Q: The target is a DUF3888 domain-containing protein from Lacrimispora: MINLSQNNLKDELILSLLNSYITSAINQYYNQYFNSELEVYNYENEVLDITSLNYLTVRIGVFPQIGAHNPVGYDRLTYIVDASGTAILQKYEHLASYEIPPHLKDTITKPLPRN

The starting binder is a nanobody, numbered sequentially along its chain: QVQLVESGGALVQPGGSLRLSCAASGFTSSLYSMRWYRQAPGKEREWVAAINIRTNFTTYEDSVKGRFTISRDDARNTVYLQMNSLKPEDTAVYYCAARQRRSIRSYSPDDYKFHWGQGTQVTVSS

Computed backbone of the complex, before any changes:
């Protein structure tokens, strides 16, 4: 069943607005493992949590991908977002590494961390 | 155990149409995303299309835009790839891949695992 809610649309908007921050963060992390830049796609990424205790904080689950749509890992990013819409990366967590398809193994410069 | 089974592959003439199915079973939670890939003989596997199940957002590789359409039937837990205006260069084994929705607080690698089908052959030949 297709259940499109306003919350799903708001999550898509958040991911779109944060896209450049997320792309920068994942490439800053993955440059040590790959000789190619990775991509992020909103269709796979997920807004995990939004809190506002002291700061507006957004947690994002990200599936960085190499080549066309080949996931390499799962990472969780925590951003503090200020009133101007500027996002500051509070925490970067690498939570899973996936097997890389044989045809892309030449892009690997250092083995990914084991799960 | 999550399993994905593709079906619908056949031999068709150029300009023809096929609908591929990806039937999912064994999930403990709902699907989050589904993707179609294809691999031609002697070539690398390439991505074809994807759908986010939560938002119904779809995206397609440029060479198939306007010709291929993803759809879904939640009652049958099945995702389809409708392929129209088929060309010889569409000849490939087509694979689906999917993952299920995960808990916000999950740290288990199993919650982020992509599952792959075994593939279905599509041949476009005059």
């Amino acid at each position: 069943m297709i259940n499109l809610s306003q919350n799903n649309l708001k999550d898509e908007l958040i991911l779109s607005l944060l896209n450049s921050y997320i792309t920068s963060a994942i490439n800053q992390y993955y440059n040590q493992y790959f000789n190619s830049e990775l991509e992020v796609y909103n269709y796979e990424n997920e807004v995990l949590d939004i809190t506002s205790l002291n700061y507006l904080t957004v947690r994002i689950g990200v599936f960085p991908q190499i080549g066309a749509h080949n996931p390499v890992g799962y990472d969780r990013l925590t951003y503090i977002v200020d009133a101007s819409g500027t996002a500051i990366l509070q925490k970067y967590e690498h939570l899973a590494s996936y097997e890389i398809p044989p045809h892309l193994k030449d892009t690997i410069t250092k083995p990914l961390p084991r799960n | 155990q999550v399993q994905l089974v593709e079906s619908g592959g056949a031999l068709v003439q150029p300009g023809g149409s096929l609908r591929l199915s990806c039937a999912a079973s064994g999930f403990t939670s709902s699907l989050y995303s589904m993707r179609w890939y294809r691999q031609a003989p002697g070539k690398e596997r390439e991505w074809v299309a994807a759908i986010n199940i939560r938002t119904n957002f779809t995206t397609y590789e440029d060479s198939v835009k306007g010709r291929f359409t993803i759809s879904r039937d939640d009652a049958r837990n099945t995702v389809y790839l409708q392929m129209n205006s088929l060309k010889p260069e569409d000849t490939a084994v087509y694979y689906c891949a999917a993952r299920q929705r995960r808990s916000i607080r999950s740290y288990s690698p199993d919650d982020y695992k992509f599952h792959w089908g075994q593939g279905t052959q599509v041949t476009v030949s005059s």

A: Every structure and binding outcome here is a prediction, with no experimental measurement behind it.

Q: Is it a gain, a loss or no change from editing the binder's Arg102 to Pro?

A: A predicted loss. Arg102, in CDR3, rests against the target's Glu46 and Tyr74, and the mutant has no reliable bound structure. Proline restricts the backbone and lacks an amide hydrogen, either of which may disturb this loop. The starting design remains the incumbent, the best so far.

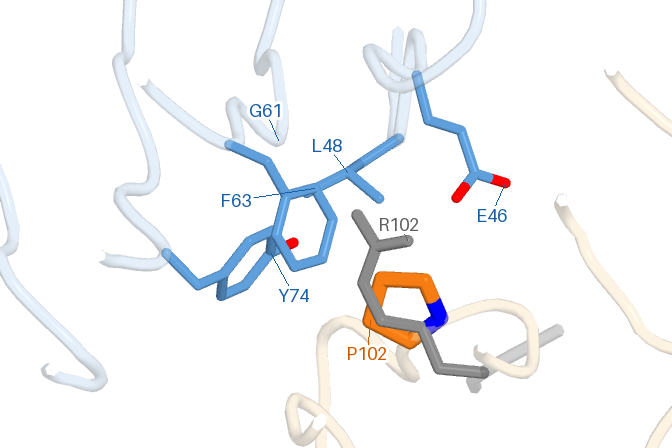
Binder Arg102 (gray) to Pro (orange), with target residues including Glu46, Phe63 and Tyr74 in blue. Dashes in these pictures mark polar contacts in a single prediction; the text counts only contacts that most of the models share.

Q: Does Asn56 to Leu help or hurt binding?

A: Neither, by prediction, so it is not kept. Asn56 in CDR2 has no consistent partner, whereas leucine reaches the target's Ile2 and Leu4. Contacts also appear elsewhere, yet the extra touching brings no clear benefit.

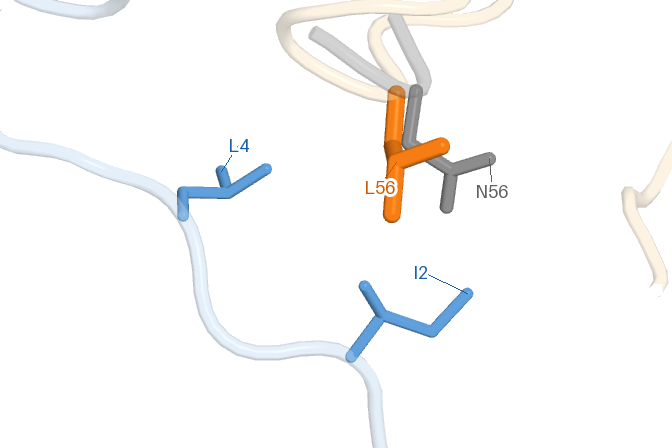
Binder Asn56 to Leu, beside target Ile2 and Leu4.

Q: Is the Arg99 to Asn mutant predicted to improve on the incumbent?

A: No, it is a large step backward. Arg99 in CDR3 forms a salt bridge with the target's Glu44, hydrogen-bonds to that residue's backbone and lies against target Phe63. The mutant cannot be placed with confidence, probably because asparagine has neither the charge nor the reach.

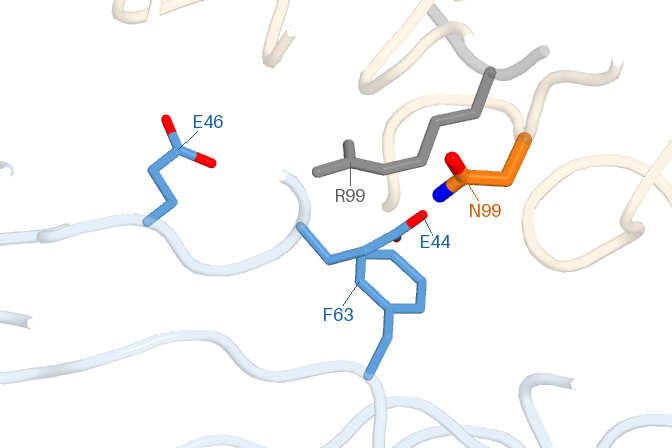
Binder Arg99 to Asn, with target Glu44, Glu46 and Phe63.

Q: Is Arg35 to Ser affinity-enhancing, affinity-reducing or neutral?

A: Strongly affinity-reducing, as modelled. Arg35 in CDR1 ties together much of the target site: it pairs with Glu44, hydrogen-bonds to Gln65 and the His69 backbone, and touches Tyr43 and Pro71. Serine is presumably too short to span these, and no convincing complex emerges.

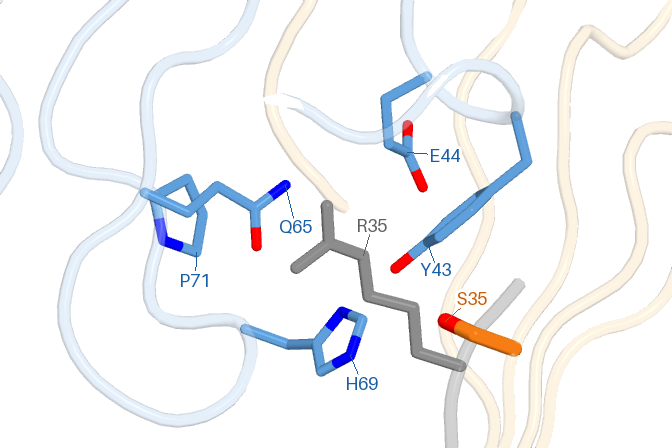
Binder Arg35 to Ser, among target Tyr43, Glu44, Gln65, His69 and Pro71.

Q: Gain, loss or no change from Thr59 to Leu?

A: A computed loss. Thr59 in CDR2 sits against the target's Tyr43, and with leucine the binder's placement becomes uncertain. A longer side chain may not fit beside that ring.

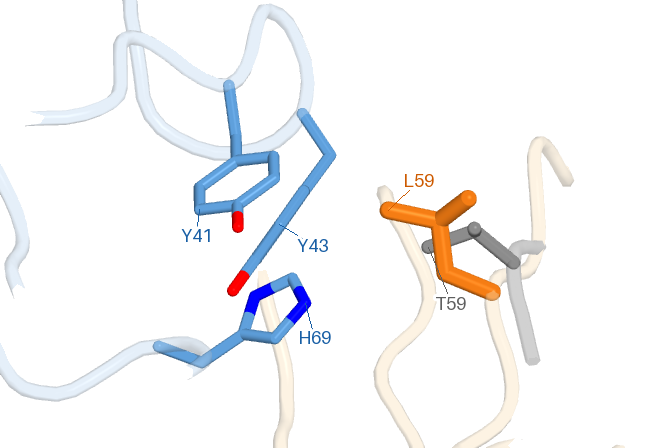
Binder Thr59 to Leu, near target Tyr41, Tyr43 and His69.

Q: Say whether Phe114 to Leu hurts or helps binding.

A: It is predicted to hurt. Phe114 in CDR3 nestles among the target's Glu44, Phe63, Pro71 and Tyr98, while the mutant finds no dependable binding position. Leucine is also hydrophobic, so the patch seems to need the breadth of a flat ring.

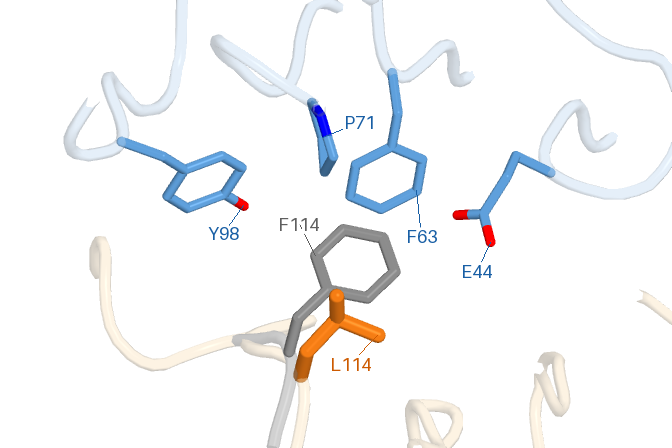
Binder Phe114 to Leu, with target Glu44, Phe63, Pro71 and Tyr98.

Q: Would Arg99 to Lys be an improvement on the incumbent?

A: No, a large step backward is predicted, with no trustworthy bound arrangement. Lysine keeps the positive charge, so charge alone appears insufficient. Arginine's broad guanidinium group may be what lets it engage both the side chain and backbone of the target's Glu44.

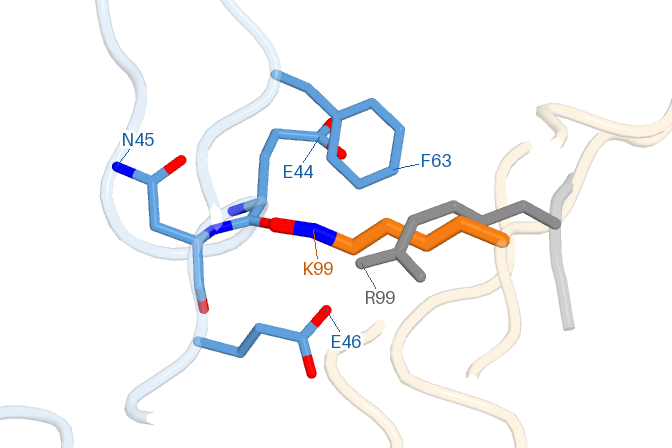
Binder Arg99 to Lys, beside target Glu44, Asn45, Glu46 and Phe63.

Q: Classify Tyr32 to Val as affinity-enhancing, affinity-reducing or neutral.

A: Neutral in the prediction, so tyrosine stays. Valine preserves this CDR1 position's contact with the target's Glu44 and Glu46 but drops a hydrogen bond to the backbone of target Asn45. The binder's Asn52 and Arg54 also switch hydrogen-bond partners. The lost bond may be dispensable, or these shifts may compensate.

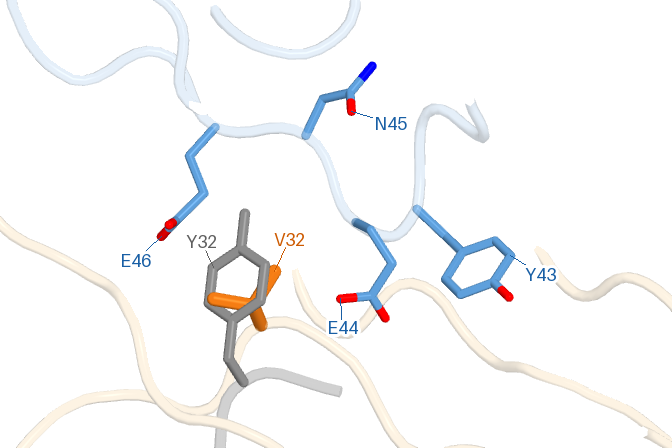
Binder Tyr32 to Val, along target Tyr43, Glu44, Asn45 and Glu46.

Q: Does Ser33 to His bring a gain, a loss or no change?

A: A large predicted loss. Ser33 in CDR1 hydrogen-bonds to the target's Glu44, and the mutant has no well-defined position on the target. Histidine's ring is probably too bulky to stand in for a small hydroxyl here.

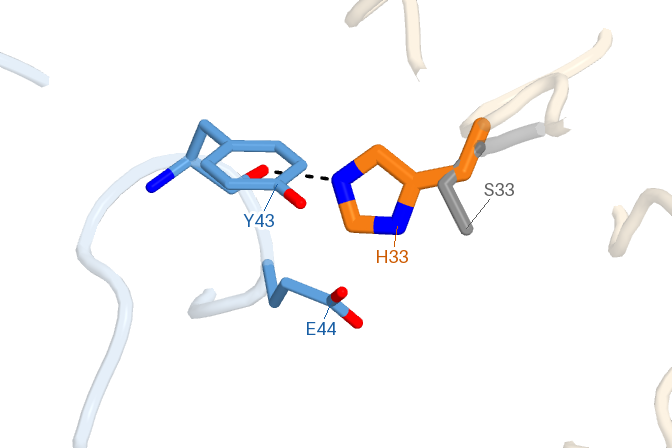
Binder Ser33 to His, with target Tyr43 and Glu44.

Q: Does Ala50 to Phe hurt or help?

A: It hurts predicted binding. The methyl group of Ala50 in CDR2 already touches the target's Tyr43, so a phenyl ring would likely crowd it. The mutant's modelled structure is too uncertain to confirm that.

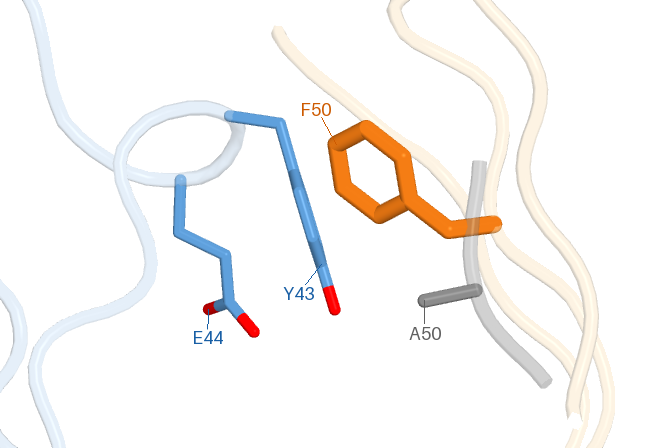
Binder Ala50 to Phe, near target Tyr43 and Glu44.

Q: Is Ser33 to Thr expected to improve on the incumbent?

A: Yes, by a large margin, and this mutant becomes the incumbent. Threonine keeps the hydrogen bond to the target's Glu44 and adds close contact with that residue and neighbouring Tyr43. Its extra methyl plausibly fills a small gap. Elsewhere, binder Phe57 settles against target Tyr43 as binder Asn52 loses its packing there, and the backbone of binder Ile104 gains a hydrogen bond to target Arg76.

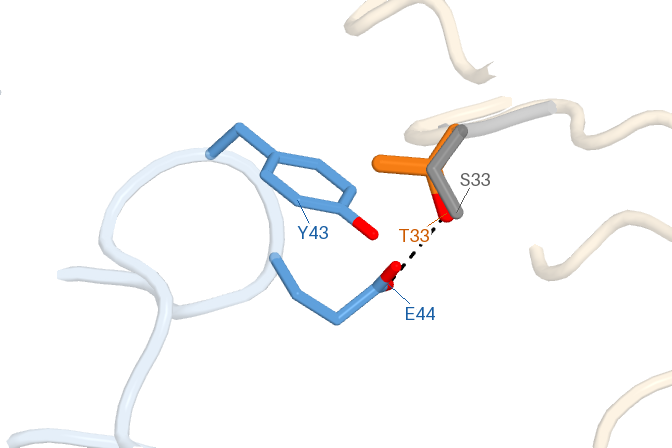
Binder Ser33 to Thr, beside target Tyr43 and Glu44.

Q: With Thr33 carried forward, is Asn56 to Gly affinity-enhancing, affinity-reducing or neutral?

A: Neutral, as computed, and it is not adopted. Asn56 only grazes the target's Ile2, and glycine makes no lasting contact. Since leucine also changes little, this position appears peripheral.

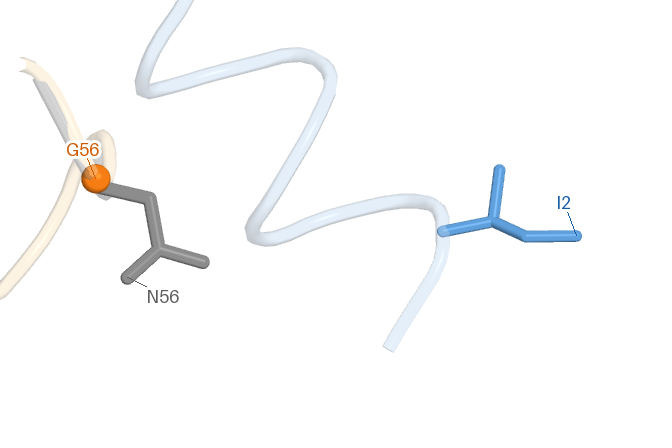
Binder Asn56 to Gly, with target Ile2.

Q: Gain, loss or no change from Ile104 to Val?

A: No appreciable change is predicted, so isoleucine stays. Either residue at this CDR3 position touches the target's Leu48 and makes a backbone hydrogen bond to its Arg76. Valine trades contact with target Arg59 for Asp49, apparently an even exchange.

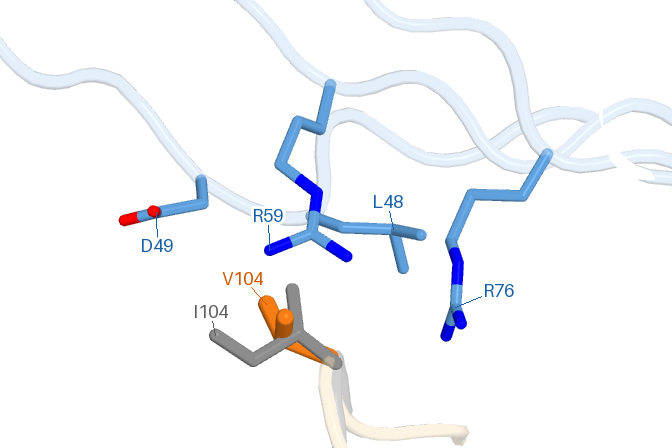
Binder Ile104 to Val, among target Leu48, Asp49, Arg59 and Arg76.

Q: Say whether Tyr112 to Val hurts or helps.

A: It helps predicted binding and joins Thr33 in the incumbent. Tyr112 in CDR3 lies against the target's Tyr74, Leu95 and Ala96. Valine keeps Tyr74, gives up the others and reaches target Phe63, while its backbone still hydrogen-bonds to target Tyr98. A compact, branched side chain may sit more snugly against these aromatic rings.

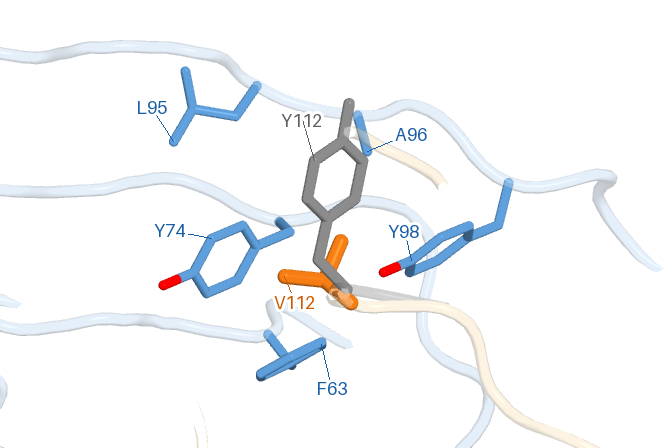
Binder Tyr112 to Val, with target Phe63, Tyr74, Leu95, Ala96 and Tyr98.

Q: Is Arg35 to Ile predicted to improve on this incumbent?

A: No, it is a major step backward, leaving the binding geometry unresolved. Isoleucine's side chain cannot reproduce arginine's salt bridge to the target's Glu44 or its hydrogen bonds to target Tyr43, Gln65 and His69. Together with the serine result, this suggests a need for a long, charged hydrogen-bond donor.

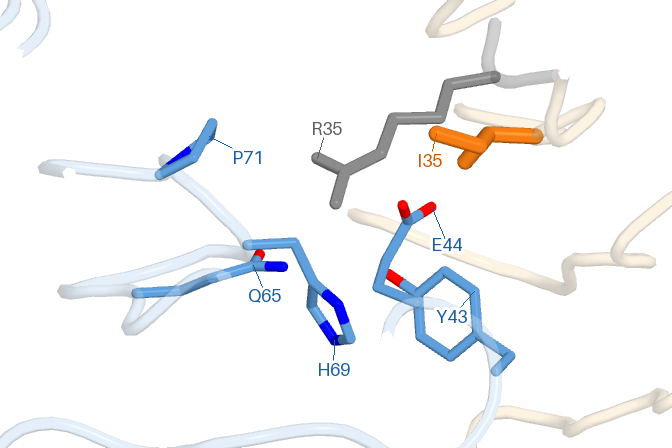
Binder Arg35 to Ile, among target Tyr43, Glu44, Gln65, His69 and Pro71.

Q: With Thr33 and Val112 in place, is Phe114 to Leu affinity-enhancing, affinity-reducing or neutral?

A: Strongly affinity-reducing, by prediction. Leucine holds none of the ring's contacts with the target's Glu44, Phe63, Pro71 and Tyr98. Binder Arg35 also loses its hydrogen bond to target Gln65, and binder Arg99 loses its links to the target's Glu44 backbone and Glu46. Binder Tyr107 and Val112 pick up some contact, apparently too little to compensate. The ring may help seat the surrounding interface.

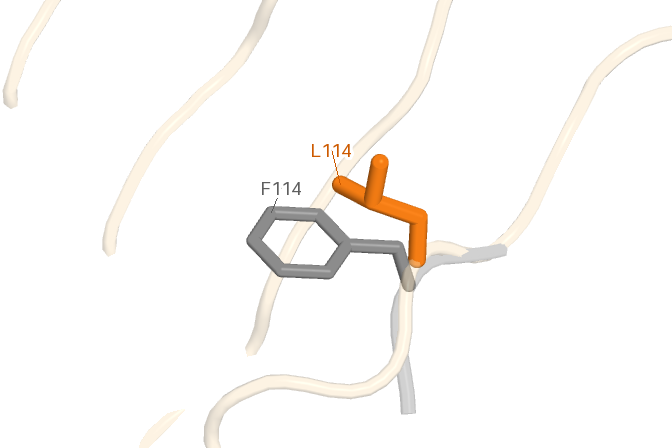
Binder Phe114 to Leu, with the old binder laid onto the new pose and no target residue near enough to draw.

Q: Is it a gain, a loss or no change from Thr33 to Glu?

A: A large computed loss. Thr33 fits against the target's Tyr43 and hydrogen-bonds to its Glu44, whereas the mutant yields no credible complex. Glutamate would bring like charges together, and the histidine result suggests that size is also a problem.

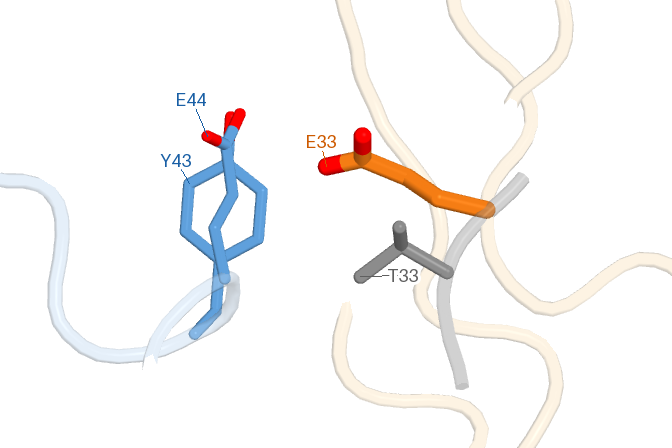
Binder Thr33 to Glu, near target Tyr43 and Glu44.

Q: Does Arg102 to Val help or hurt?

A: It is predicted to help, and the edit is kept. In the incumbent, Arg102 offers only a backbone hydrogen bond to the target's Glu46. Valine retains it and tucks against target Glu46, Phe63 and Tyr74, while binder Ser106 gains a backbone hydrogen bond to target Arg76. Valine probably covers the aromatic patch without the backbone constraints that proline imposes.

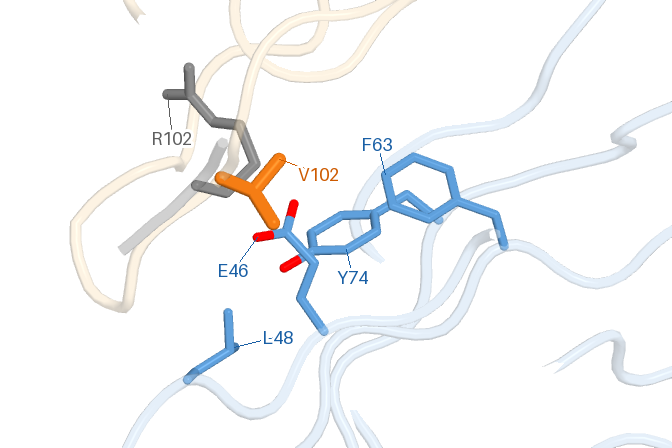
Binder Arg102 to Val, with target Glu46, Leu48, Phe63 and Tyr74.

Q: Which design is best overall?

A: The one combining Ser33 to Thr, Tyr112 to Val and Arg102 to Val. It is predicted to bind far better than the start, with a confidently modelled interface.

Its sequence is: QVQLVESGGALVQPGGSLRLSCAASGFTSSLYTMRWYRQAPGKEREWVAAINIRTNFTTYEDSVKGRFTISRDDARNTVYLQMNSLKPEDTAVYYCAARQRVSIRSYSPDDVKFHWGQGTQVTVSS

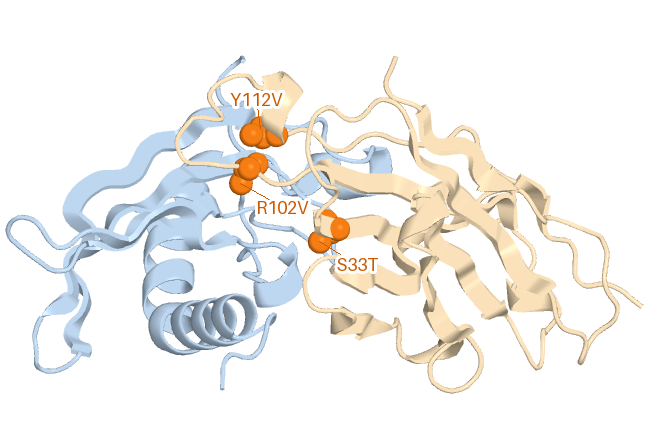
The final complex, with the target pale blue, the binder pale orange and side chains that differ from the start as orange spheres.

Q: What does this target want from a binder?

A: The predictions favor an interface centred on the target's Tyr43 and Glu44. On the binder, that means arginine at 35 and 99 for salt bridges and hydrogen bonds, and a small hydroxyl-bearing residue at 33, with threonine well ahead of serine. Against the target's Phe63 and Tyr74, they favor compact valines at binder positions 102 and 112, alongside the aromatic ring of Phe114. Binder positions 32, 56 and 104 tolerate the edits tried.

They disfavor enlarging the binder's Ala50 or Thr59 beside target Tyr43, and placing a bulky or acidic residue at binder position 33, proline at 102 or leucine at 114. They also weigh heavily against replacing either central arginine, even with lysine at 99.